The target is the divalent cation tolerance protein from Thermosporothrix.

Target sequence: MTEETTGKSVINVVFTTDDEQEAWLISDELLNKRLISAVHVYSFRSRYWWKGELVSAQEWKVEAKTRVELYQEVEKRIKELHHYDTPEILAYPVERIHPRYKAWVEEETRQ

Starting minibinder sequence: MEKLLIEEEYDGFKYAIYKDGDFIKAVAIDPDGKIVFEHTLPLDHHLKLTEESLKKMIRLAKLAVRFIKEKKKKKKKKKKQ

Co-folded model of the target and the binder:
Amino acid sequence: MTEETTGKSVINVVFTTDDEQEAWLISDELLNKRLISAVHVYSFRSRYWWKGELVSAQEWKVEAKTRVELYQEVEKRIKELHHYDTPEILAYPVERIHPRYKAWVEEETRQ
Amino acid sequence: MEKLLIEEEYDGFKYAIYKDGDFIKAVAIDPDGKIVFEHTLPLDHHLKLTEESLKKMIRLAKLAVRFIKEKKKKKKKKKKQ
Repeated sequence: MTEETTGKSVINVVFTTDDEQEAWLISDELLNKRLISAVHVYSFRSRYWWKGELVSAQEWKVEAKTRVELYQEVEKRIKELHHYDTPEILAYPVERIHPRYKAWVEEETRQ
Repeated sequence: MEKLLIEEEYDGFKYAIYKDGDFIKAVAIDPDGKIVFEHTLPLDHHLKLTEESLKKMIRLAKLAVRFIKEKKKKKKKKKKQ
């Protein structure tokens, strides 16, 4: 029982959208379904290549904490609600996590 | 110049998606004919206008209506306390 402090069971799920209202509606749905424990929503500027041209955009990033076993349902729900054809959805493992915070994430997400 | 792309009734509410120039508008209308939700999105390289994309926009509108209904229920409960 030595892995409780590593945080490998908790992930940070990230998705982006160009629409702030969508960011909050999706986030609130995920929270209400207990698929995530917390969310951070913030705006950012991006630049990327598209069909040989450089595009600049104003976007919103959503970061959410949840348990790794909930990822597939989180991804599915985001895809069902996101207006993009191919939305950016990523998950990063939390390598180290404060033990009480980890417990809170587990308590606030569906079992 | 608004063009209706899809319209659906669900649980007494009407949901409609319109194309208006370079924008797509999603609206939800309650049983009394009042617009209770509006969502405007630009047409760009992220959005392909397909039957599925329109259904996703309706799905988001339905979610927004559900949240509006839930807020009203909580407000009524607090007033009775």

Every structure here, and every gain, loss or tie, is computed rather than measured.

## Variant 1

Problem: How does R59Y+R66A rate as a change to the starting binder?

Solution: Very harmful, by prediction. Binder Arg59 hydrogen-bonds to the backbone of target Glu80, and binder Arg66 forms a salt bridge with target Glu29. Without these helix arginines, the binder cannot be placed reliably.

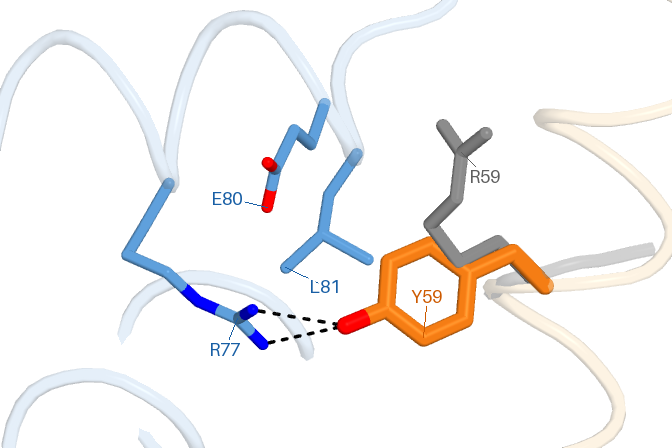
R59Y, with the old side chain gray, the new one orange, and target Arg77, Glu80 and Leu81 blue. These views use one predicted model apiece and draw its polar contacts as dashes; a bond that most other predictions lack is treated as absent in the text.

## Variant 2

Problem: Is K48E+K56Q a tighter or looser binder than the current lead, still the starting design?

Solution: Predicted to be far looser. Binder Lys48 pairs with target Asp85, while binder Lys56 hydrogen-bonds to the target backbone at Lys79, His82 and Tyr84. No dependable complex emerges, perhaps because this acidic region prefers positive partners.

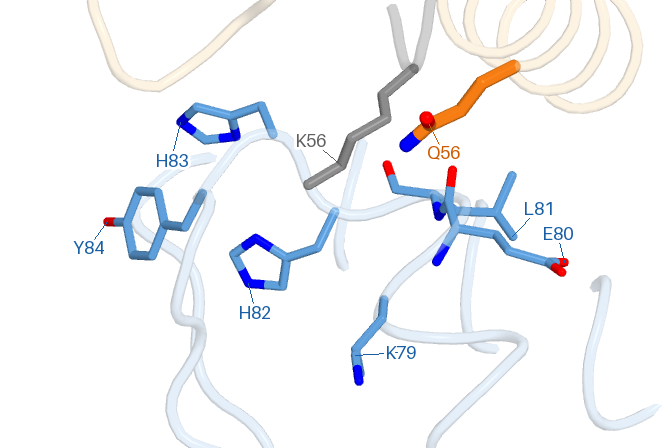
K56Q beside target Lys79, Glu80, His82 and Tyr84.

## Variant 3

Problem: What does F37E+F67E do to complex formation?

Solution: It is predicted to be strongly disfavored. Both binder phenylalanines, on strand and helix respectively, rest against target Leu25. The new contacts are uncertain, but glutamates probably cover that leucine poorly and repel target Asp28 and Glu29.

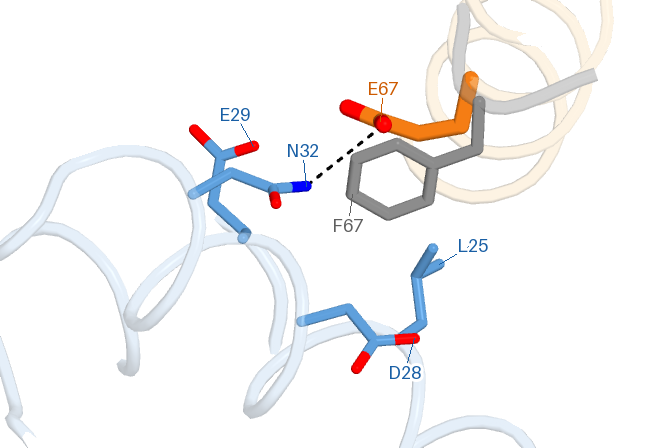
F67E beside target Leu25, Asp28 and Glu29.

## Variant 4

Problem: How does H45N rate for binding?

Solution: Predicted to be neutral. In the binder loop, His45 touches target Trp50 and hydrogen-bonds to target Tyr48. Asparagine keeps only the tryptophan contact, and binder His46 loses its backbone bond to target Asp85. These losses appear tolerable, but the swap is not kept.

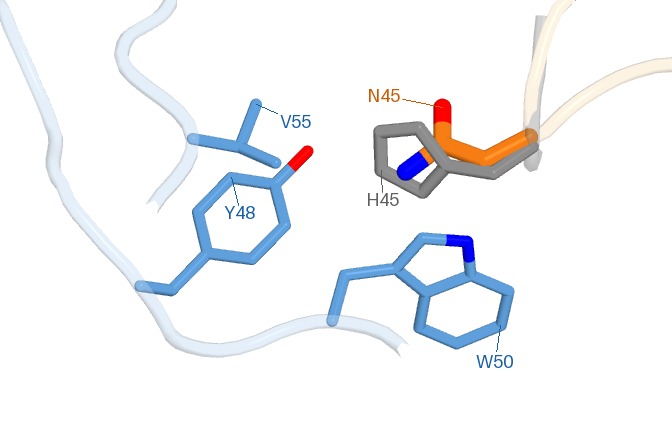
H45N beside target Tyr48 and Trp50.

## Variant 5

Problem: Does F37S+L60I bind more tightly or loosely than the current lead?

Solution: Far more loosely, by prediction. Binder Phe37 meets target Gln21 and Leu25; binder Leu60 meets target Glu22, Leu25 and Leu81. The variant has no trustworthy placement. Small serine and beta-branched isoleucine may spoil the hydrophobic fit, though their effects cannot be separated.

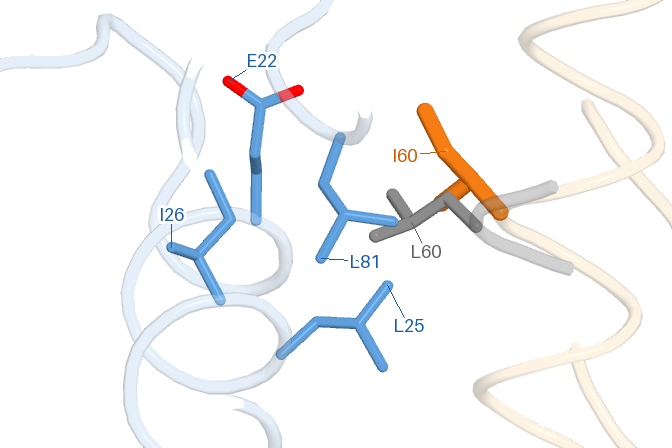
L60I beside target Glu22, Leu25 and Leu81.

## Variant 6

Problem: How does L63Y affect complex formation?

Solution: It is predicted to be strongly disfavored. Leu63 on the binder helix nestles against target Glu29 and Leu81. Tyrosine may be too bulky here, although no reliable structure shows a clash.

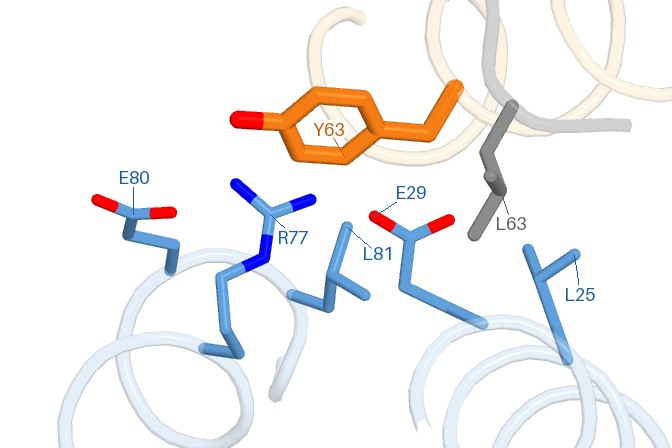
L63Y beside target Leu25, Glu29 and Leu81.

## Variant 7

Problem: How does R59Y alone rate?

Solution: Harmful to predicted binding. Binder Arg59 lies against target Glu80 and Leu81, bonding to the former's backbone, and tyrosine leaves the binder's placement uncertain. The drop is smaller than in variant 1, suggesting that R66A adds damage there.

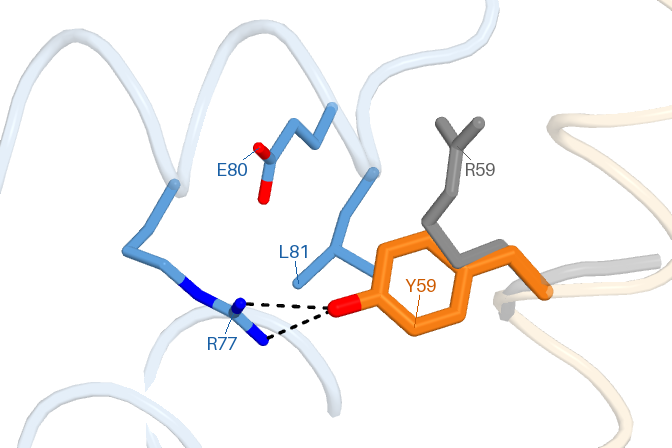
R59Y beside target Arg77, Glu80 and Leu81.

## Variant 8

Problem: Is H46R tighter or looser than the current lead?

Solution: Predicted to be tighter, it becomes the current lead. In the binder loop, His46 hydrogen-bonds to target Tyr48. Arginine instead bonds to target Tyr84 and forms salt bridges with target Asp18 and Glu59, keeping the backbone bond to target Asp85. Its reach and charge likely suit these acids. Binder Glu38 also gains a backbone bond to target Gln21.

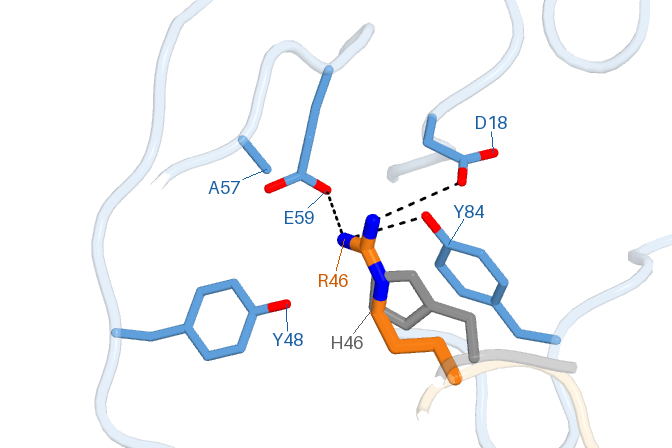
H46R beside target Asp18, Tyr48, Glu59 and Tyr84.

## Variant 9

Problem: What does L41F+L60Q do to complex formation?

Solution: It is predicted to be strongly disfavored. Binder Phe41 keeps leucine's contacts with target Asp19 and His83. Binder Gln60 replaces packing against target Glu22 and Leu81 with hydrogen bonds, while binder Phe37 leaves target Leu25. Burying a polar group may cost more than those bonds return, though neither swap is tested alone.

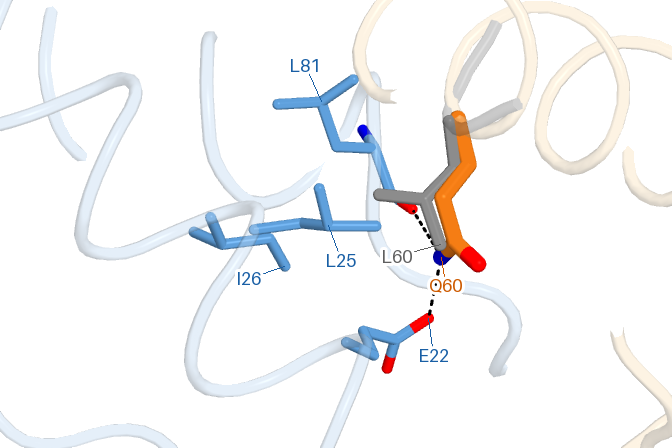
L60Q beside target Glu22, Leu25 and Leu81.

## Variant 10

Problem: How does H39Q rate for binding?

Solution: Predicted to be beneficial, it joins the current lead. On the binder strand, glutamine keeps histidine's hydrogen bond to target Asp19 and gives up its contact with target Gln21. The contacts do not explain the gain.

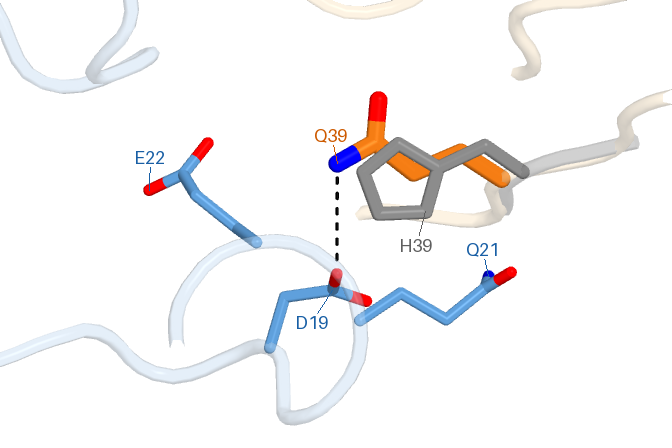
H39Q beside target Asp19, Gln21 and Glu22.

## Variant 11

Problem: Does T40H+K48R tighten or loosen binding?

Solution: Neither; predicted affinity roughly matches the current lead, which stays. Binder position 40 only grazes target Asp19 with either residue. Binder Arg48 adds a salt bridge to target Asp85, which Lys48 now contacts without one, yet no net benefit appears.

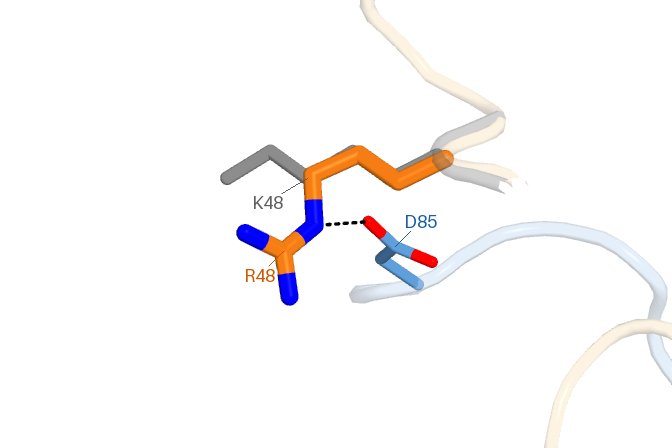
K48R beside target Asp85.

## Variant 12

Problem: How does L47M+K56R affect complex formation?

Solution: It is predicted to be favored, and both swaps are kept. Binder Met47 rests on target His83, as leucine does. Binder Arg56 bonds to the target backbone at His82, His83 and Tyr84, trading lysine's bond at target Lys79, and adds a salt bridge with target Asp85. That bridge plausibly helps, but either swap could contribute.

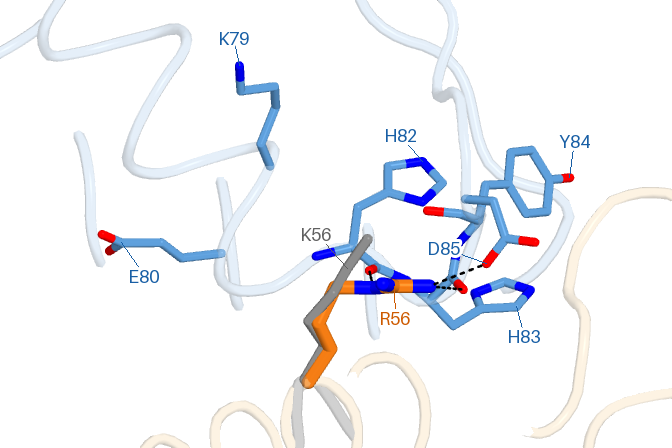
K56R beside target His82, His83, Tyr84 and Asp85.

## Variant 13

Problem: How does E38D+L60A rate?

Solution: Very harmful to predicted binding. Binder Asp38 loses the backbone bond to target Gln21. Binder Leu60 sits against target Glu22 and Leu25, whereas alanine hardly reaches the surface, and binder Phe37 and Ala64 also lose target Leu25. Weakened hydrophobic packing is a likely cause, though E38D may share the blame.

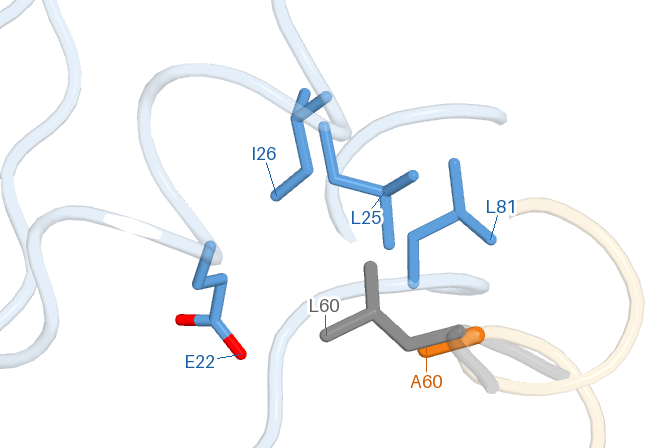
L60A beside target Glu22, Leu25 and Leu81.

## Variant 14

Problem: Is L41E+R56K tighter or looser than the current lead?

Solution: Expected to be far looser. Replacing neutral leucine, binder Glu41 hydrogen-bonds to target His83 but brings negative charge near target Asp18 and Asp19. Binder Lys56 lacks arginine's bridge to target Asp85. Earlier leads tolerate that lysine, so repulsion is the stronger suspect, although it is not isolated.

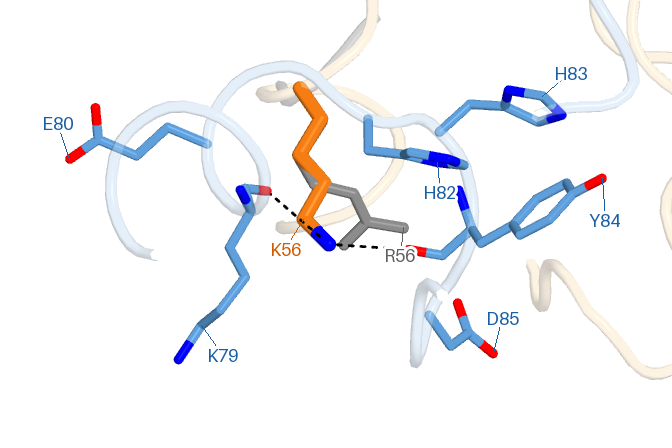
R56K beside target Lys79, Tyr84 and Asp85.

## Variant 15

Problem: What does R66K do to complex formation?

Solution: It is predicted to be essentially unaffected, and arginine stays. Either binder residue pairs with target Glu29 while sitting near the like charge of target Lys33, so charge seems to matter more than shape.

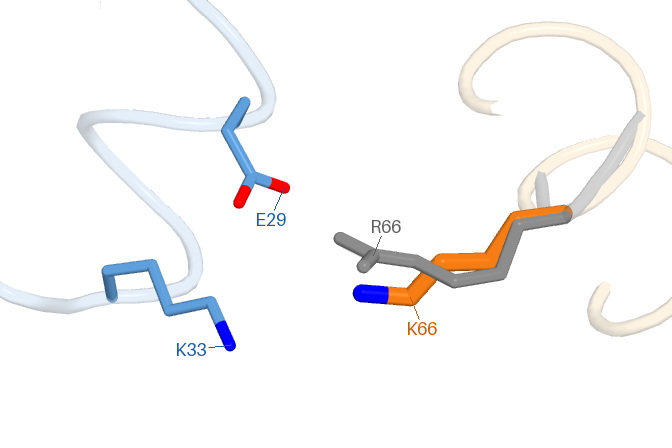
R66K beside target Glu29 and Lys33.

## Variant 16

Problem: How does I68A rate for binding?

Solution: Neutral, by prediction, and it is not kept. Neither residue at this binder helix position makes lasting contact with the target, which probably explains the tie.

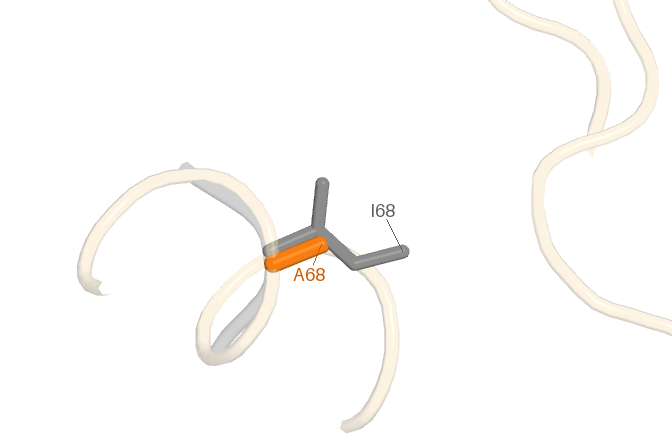
I68A, with no target residue close enough to draw.

## What the target wants

The best design carries H39Q+H46R+L47M+K56R and is predicted to bind far better than the starting one.

Final sequence: MEKLLIEEEYDGFKYAIYKDGDFIKAVAIDPDGKIVFEQTLPLDHRMKLTEESLKRMIRLAKLAVRFIKEKKKKKKKKKKQ

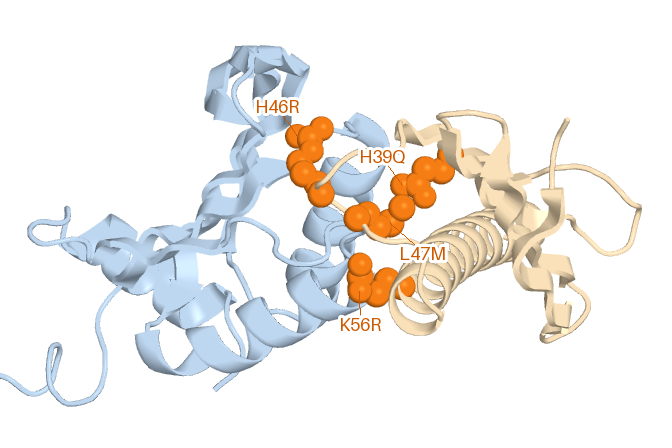
The final complex, with the target pale blue, the binder pale orange and the changed side chains as orange spheres.

The predictions favor hydrophobic cover for target Leu25 and Leu81, supplied by binder Phe37, Leu60, Leu63, Ala64 and Phe67. Around it they favor long, positive side chains: binder Arg46 for target Asp18 and Glu59, binder Arg56 for target Asp85 and the nearby backbone, binder Arg59 for target Glu80, and arginine or lysine at binder position 66 for target Glu29. The best design also sets nonpolar Leu41 and Met47 against target His83, and offers target Asp19 a hydrogen bond from binder Gln39.

Binder positions 40, 45, 48 and 68 tolerate some change. The predictions disfavor tyrosine at binder position 59 or 63. On the evidence of paired swaps, they also argue against placing acids near the target's acids, and against shrinking, reshaping or adding polarity to the side chains covering target Leu25.